The target is a 50S ribosomal protein L7Ae-like protein from a Bacillota bacterium. Its binding site combines the N-terminal segment with a largely hydrophobic patch of strands, a helix and an adjoining loop.

Target sequence: MAISGSECGTSLSVGTKQTKLAIEKGEAVKVFIAGDADAKLVEPIAELCRELGIPLVSVVSMRELGKACGIQVGAAAAAMVRK

Starting nanobody (VHH): QVQLQESGGGLVQAGGSLRLSCATSTHLLNLVAVAWFRQAPGKEREFVAVLFIGLGVSDYANSVKNRFTISRDNAKNTVYLQMNSLKPEDTAVYYCAAGPAGSSSLSAEDYDNWGQGTQVTVSS

Here is the predicted structure of the unmutated complex.
Amino acid sequence: MAISGSECGTSLSVGTKQTKLAIEKGEAVKVFIAGDADAKLVEPIAELCRELGIPLVSVVSMRELGKACGIQVGAAAAAMVRK
Amino acid sequence: QVQLQESGGGLVQAGGSLRLSCATSTHLLNLVAVAWFRQAPGKEREFVAVLFIGLGVSDYANSVKNRFTISRDNAKNTVYLQMNSLKPEDTAVYYCAAGPAGSSSLSAEDYDNWGQGTQVTVSS
Repeated sequence: MAISGSECGTSLSVGTKQTKLAIEKGEAVKVFIAGDADAKLVEPIAELCRELGIPLVSVVSMRELGKACGIQVGAAAAAMVRK
Repeated sequence: QVQLQESGGGLVQAGGSLRLSCATSTHLLNLVAVAWFRQAPGKEREFVAVLFIGLGVSDYANSVKNRFTISRDNAKNTVYLQMNSLKPEDTAVYYCAAGPAGSSSLSAEDYDNWGQGTQVTVSS
């Protein structure tokens, strides 16, 4: 059974583009950055989090972040999203 | 897949406490998220709390924040919802749900596994 509609609760957005979009929409409540990610990919996200007061958490590696988000590849960033 | 079974519901006086359990048929670390939802008669199902298992972080609906706590026991493959300072407005059927593994994106609509629910009734 799938939940639809506006009251679906907190979810994850995975990936640098998806994380940045969630931040820009004002939906990100916590952001995760992999410690071994390319700085050019993740520094813009970290800067947005500092500017907007969004908690930023470091995860040891892209492999671990991808696993924690249920994907088959590594992830450089992810966000907890509340709409 | 994953089978979920809630327990711990019942009748309680306002101001009281209950602890709900959600037993899963798999190791919790195989899951991305376990969440609690509730549905009162005549109302839409609403989000209560989520635990993102691998990330080790949780979140709550505003209506239950600071009164409810989600937690886990990995050895028992069980997620808990501790409900304190219960109010008549908390009366509902409570469901646990588990999110899919292996998705490149996860939204609340992706909770594919649901328990059958446990009734919580809070009398005034």

Numbering runs sequentially along each chain, without an antibody scheme. The nanobody's CDR2 covers target L12, F32 and M80, while CDR3 reaches target C8, L12 and G70. All structures and binding effects here come from computation, not experiment. Each variant substitutes binder residues in the template, the best design so far, and is compared with it.

## Variant 1

G54H puts an imidazole ring on a CDR2 glycine that grazes target A68. The substitution is predicted to weaken binding greatly. No reliable pose emerges, but the loop may lack room for a side chain here.

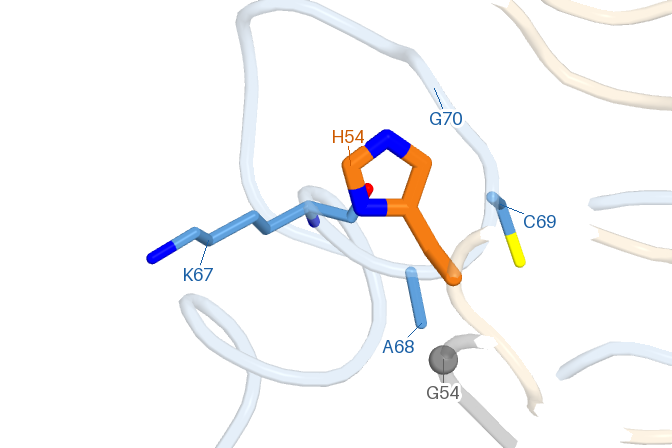
G54H beside target K67, A68, C69 and G70, with the old residue gray, the new orange and the target blue. Here and below, any dashes link polar atoms that lie close in one sampled model; the text follows the consensus of the predictions, so the two can differ.

## Variant 2

L55T+V57R+L106N replaces three hydrophobic residues that together cover target L12, F32, A68 and M80. Predicted affinity is far lower, with no dependable pose. Polar groups probably suit this greasy patch poorly, though the individual effects cannot be separated.

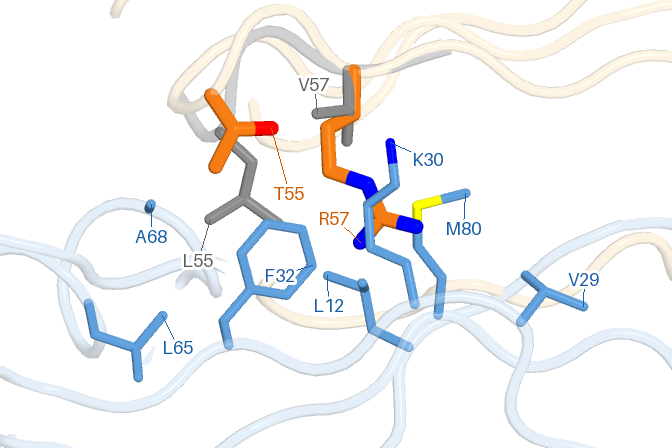
L55T and V57R overlaid on the template pose near target L12, F32, A68 and M80.

## Variant 3

In F52H+D59M+D112I, the original F52 lies against target T10, S11, L12 and M80. D59 hydrogen-bonds to target T10 and forms a salt bridge with target R82, while D112 has no steady contact. The combination is expected to hurt badly. The complex is uncertain, but methionine cannot keep the salt bridge, and histidine offers a smaller, more polar ring.

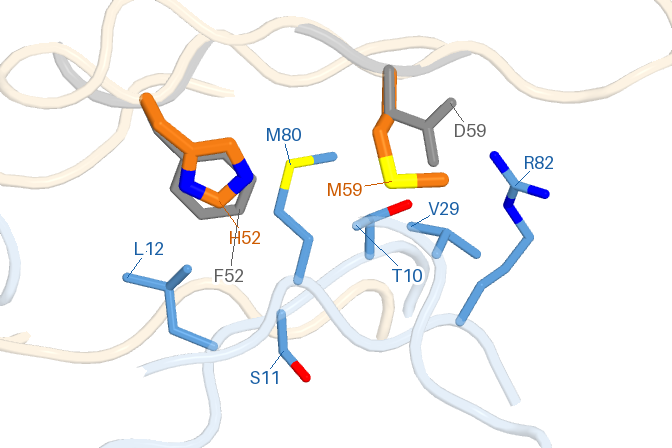
D59M and F52H overlaid on the template pose near target T10, L12, M80 and R82.

## Variant 4

L55W+A108Y+E109I alters a leucine touching target L12, F32 and A68, plus two CDR3 residues resting on target C8. These changes are predicted to diminish binding sharply. Crowding by the larger rings is plausible, though no trustworthy pose confirms it.

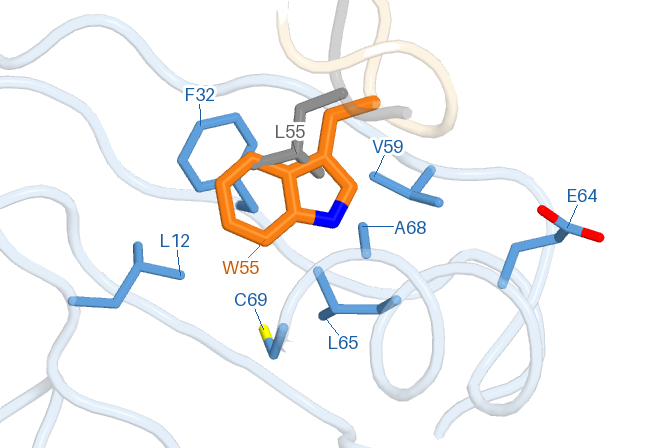
L55W among target L12, F32, L65 and A68.

## Variant 5

G102R+S103A+S104N rewrites a CDR3 stretch where G102 makes a backbone hydrogen bond with target G70 and the serines skim target V14, C69, G70 and I71. Predicted affinity is much lower. The binder cannot be placed reliably, perhaps because arginine is too bulky for this stretch.

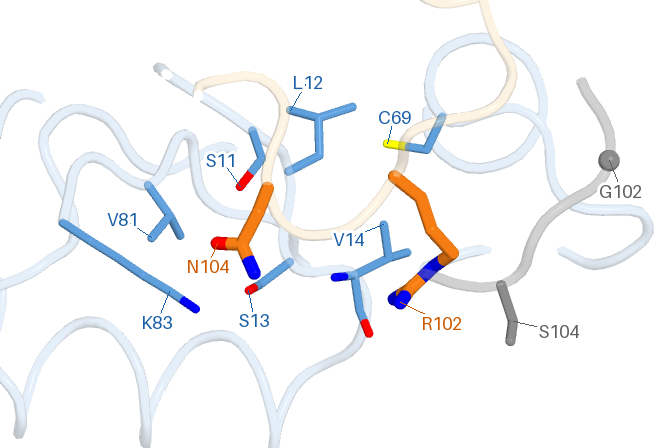
G102R and S104N overlaid on the template pose near target L12, V14 and C69.

## Variant 6

In L29G+A101V+S104P, the original L29 has no steady contact, A101 brushes target G70, and S104 brushes target V14 and I71. The set is predicted to strengthen binding and becomes the template. P104 now packs against target I71, while G29 and V101 make no steady contact and G102 loses its bond to target G70. Proline may stiffen the loop while adding nonpolar contact, but its contribution is not isolated.

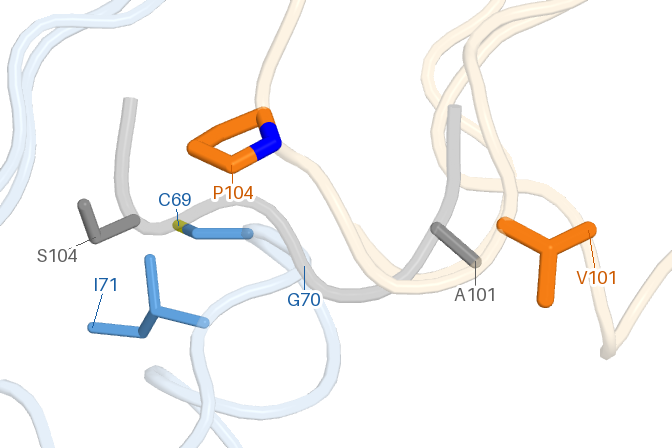
S104P and A101V near target C69, G70 and I71, with the old binder overlaid on the new pose.

## Variant 7

L31N+F52W+P104N changes a leucine without steady contact, the phenylalanine over target L12 and M80, and the proline against target I71. Together they are expected to hurt severely. No convincing pose results; the larger ring and the loss of proline may both contribute.

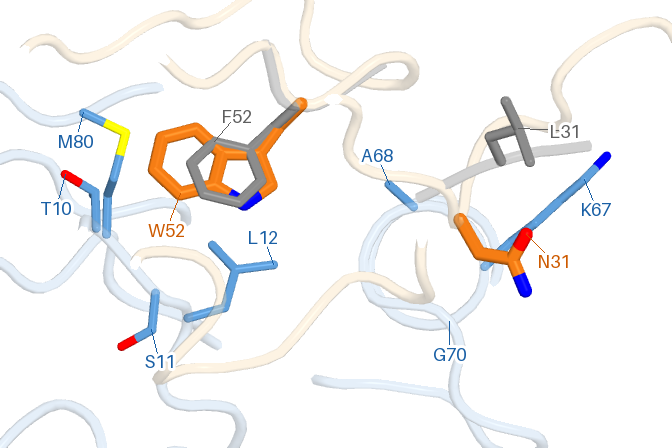
F52W and L31N overlaid on the template pose near target T10, L12, A68 and M80.

## Variant 8

V32I+V57M+S58Y enlarges three residues: V32 contacts target C69, V57 contacts target F32 and M80, and S58 grazes target M80. Predicted affinity is far lower. The pose is unresolved, but the added bulk may overfill a snug interface.

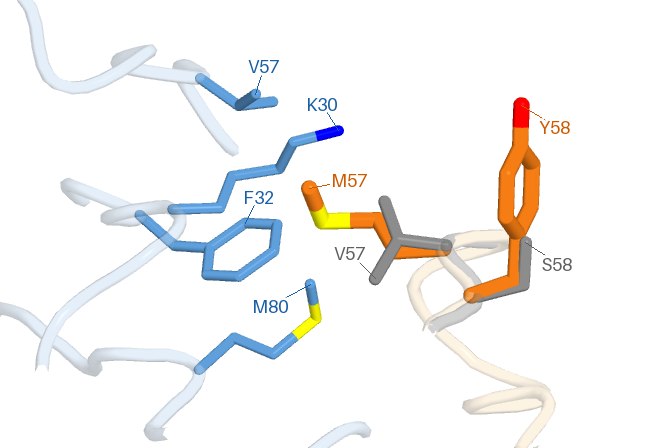
Binder V57M and S58Y overlaid on the template pose near target K30, F32 and M80.

## Variant 9

G99A+G102N+S103A acts on CDR3, where G99 has no steady contact and the other two lightly touch target G70. This variant is predicted to boost binding and becomes the template. A99 still lacks steady contact, N102 brushes target G70 and I71, and A103 brushes target L12. Such light contacts explain little; replacing two glycines may limit the loop's flexibility.

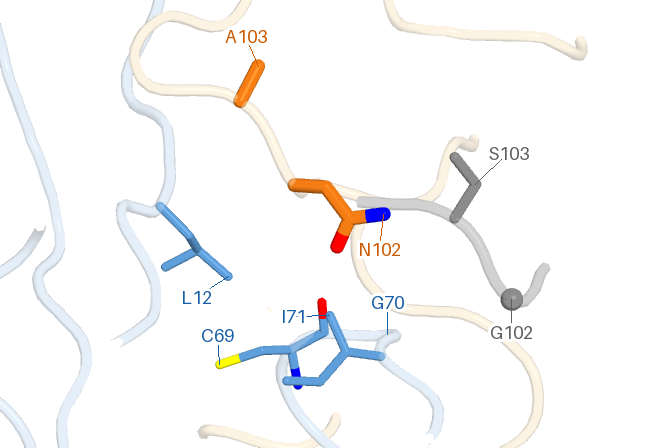
G102N and S103A near target L12, G70 and I71, with the old binder overlaid on the new pose.

## Variant 10

F52V+G54S+A103T removes the ring covering target T10, S11, L12 and M80, and alters residues grazing target A68 and L12. It is predicted to weaken binding greatly, leaving no reliable pose. Lost aromatic packing is a likely cause, and position 54 may again need glycine.

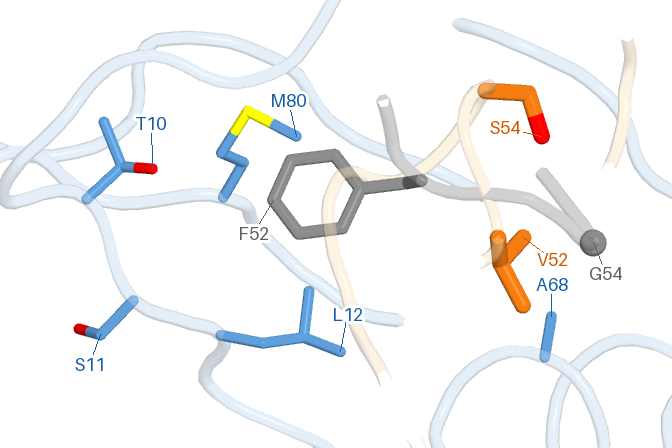
F52V and G54S beside target T10, L12, A68 and M80.

## Variant 11

F52W alone enlarges the ring lying on target T10, S11, L12 and M80. Predicted affinity is much lower. Tryptophan keeps all those contacts except target S11, and binder A103 gains a backbone hydrogen bond with target G70. The indole apparently fits less well, and the new bond does not compensate.

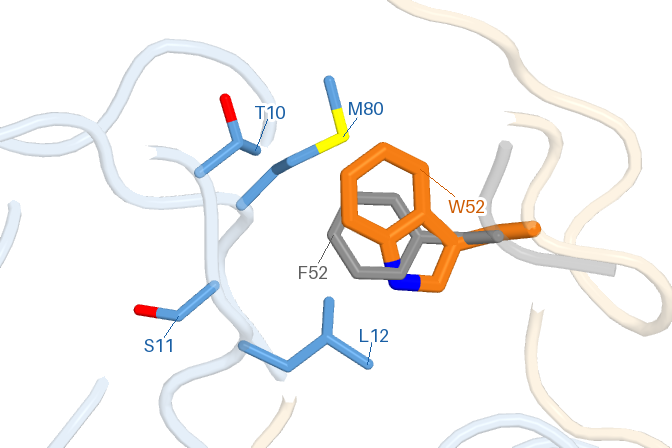
F52W against target T10, S11, L12 and M80.

## Variant 12

F52W+L106V+S107D combines the same ring change with substitutions at L106, which now rests on target S11, and S107, which has no steady contact. The trio is predicted to diminish binding substantially. The pose shifts: V106 meets target G9 and bonds to the backbone of target T10, while D59 stops packing against target T10 and M80. New CDR3 contacts seem unable to offset a disturbed CDR2.

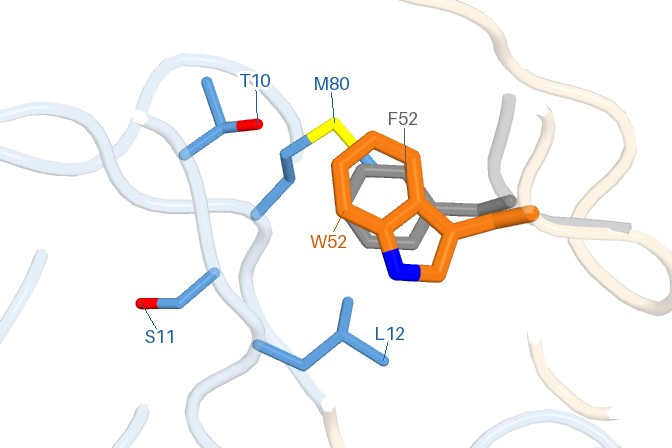
The F52W substitution of this variant beside target T10, S11, L12 and M80.

## Variant 13

F52I swaps the ring on target T10, S11, L12 and M80 for a branched aliphatic chain. This is expected to hurt greatly. Isoleucine only skims target L12 and A68, while L55 loses its packing with target L12 and D59 with target M80. Hydrophobicity alone appears insufficient, and the flat ring may also help seat its neighbors.

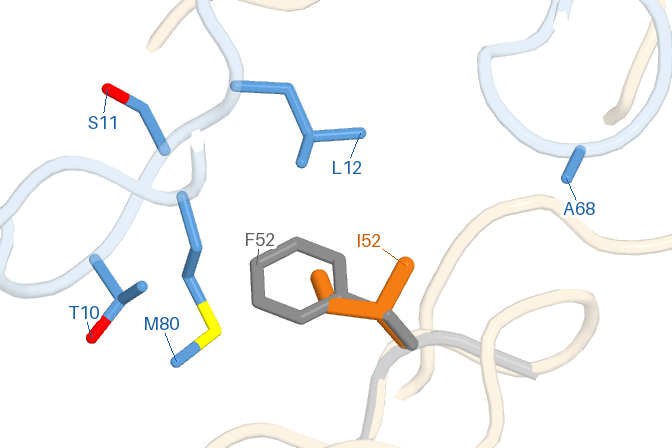
F52I near target T10, S11, L12, A68 and M80.

## Variant 14

V32L lengthens the CDR1 side chain touching target C69. Predicted affinity is essentially unchanged, so the template keeps valine. Leucine preserves the contact and binder L106 gains one with target I71, suggesting that a little extra bulk is tolerated here.

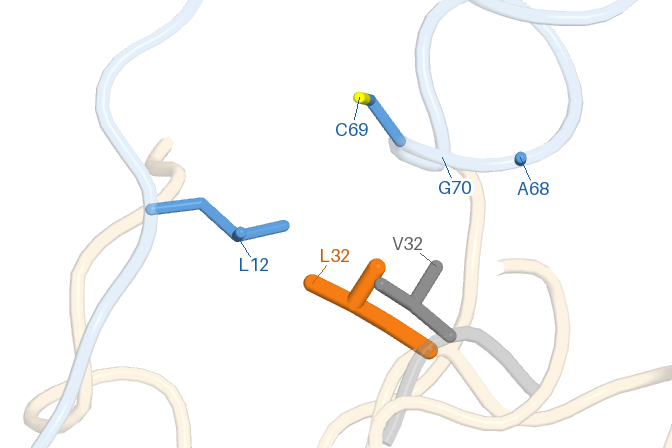
V32L beside target L12, A68, C69 and G70.

## Variant 15

A108G removes a CDR3 methyl group that now rests against target I3. The substitution is predicted to strengthen binding and joins the template. Glycine makes no steady target contact, so contacts do not explain the gain; it may let the loop settle more comfortably.

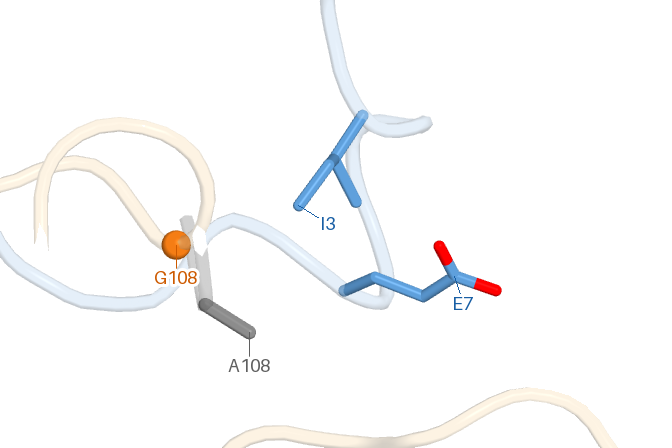
A108G near target I3 and E7.

## Variant 16

A33V enlarges a CDR1 residue that has no steady target contact. Predicted affinity is far lower. Valine makes no steady contact either, yet the pose shifts, suggesting an indirect effect through the nanobody's own packing.

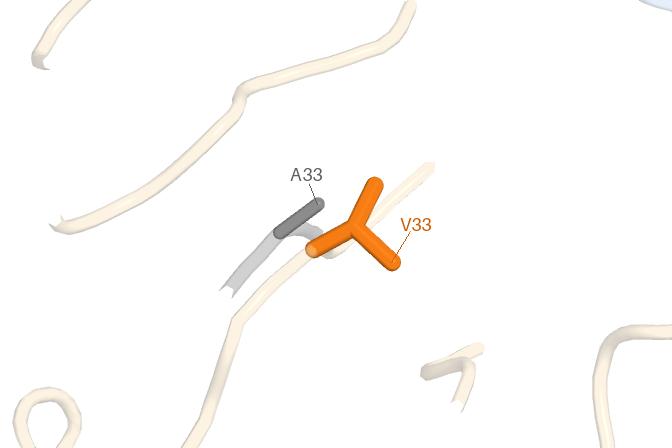
A33V, with no target residue close enough to be drawn.

## Variant 17

F52W, now on the template carrying G108, again replaces the ring over target T10, S11, L12 and M80. It is predicted to weaken binding sharply. W52 gains a hydrogen bond to target T10, but D59 loses its own, and binder positions 52, 57 and 59 all stop packing against target M80. The larger ring probably disrupts its neighbors' contacts.

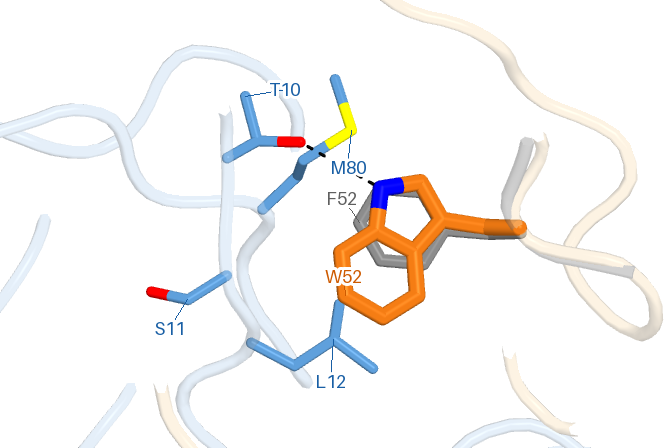
F52W beside target T10, S11, L12 and M80.

## The final design

The best design is variant 15, which carries L29G+G99A+A101V+G102N+S103A+S104P+A108G.

Final sequence: QVQLQESGGGLVQAGGSLRLSCATSTHLGNLVAVAWFRQAPGKEREFVAVLFIGLGVSDYANSVKNRFTISRDNAKNTVYLQMNSLKPEDTAVYYCAAAPVNAPSLSGEDYDNWGQGTQVTVSS

Its predicted affinity is far higher than the starting nanobody's, and its interface is modelled with moderate confidence.

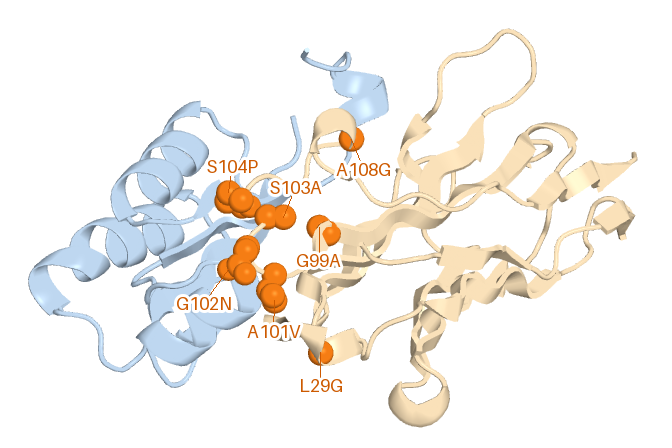
The final complex, with the target pale blue, the binder pale orange and side chains that differ from the start as orange spheres.

The predictions favor an intact CDR2 on the target's hydrophobic patch: phenylalanine at 52 over target T10, S11, L12 and M80, with aliphatic L55 and V57 around target F32. D59 supplies a carboxylate for target T10 and R82, and either valine or leucine at binder position 32 covers target C69.

CDR3 offers more room for change. The favored combination includes P104, G108, V101 against target G70, and N102, which in the final model hydrogen-bonds to target G70 and Q72. Of these, only G108 is shown to help the prediction on its own. The clearest things to avoid are tryptophan or isoleucine at 52, histidine at 54 and valine at 33; combined substitutions also argue, less directly, against polar or bulkier residues at 55 and 57.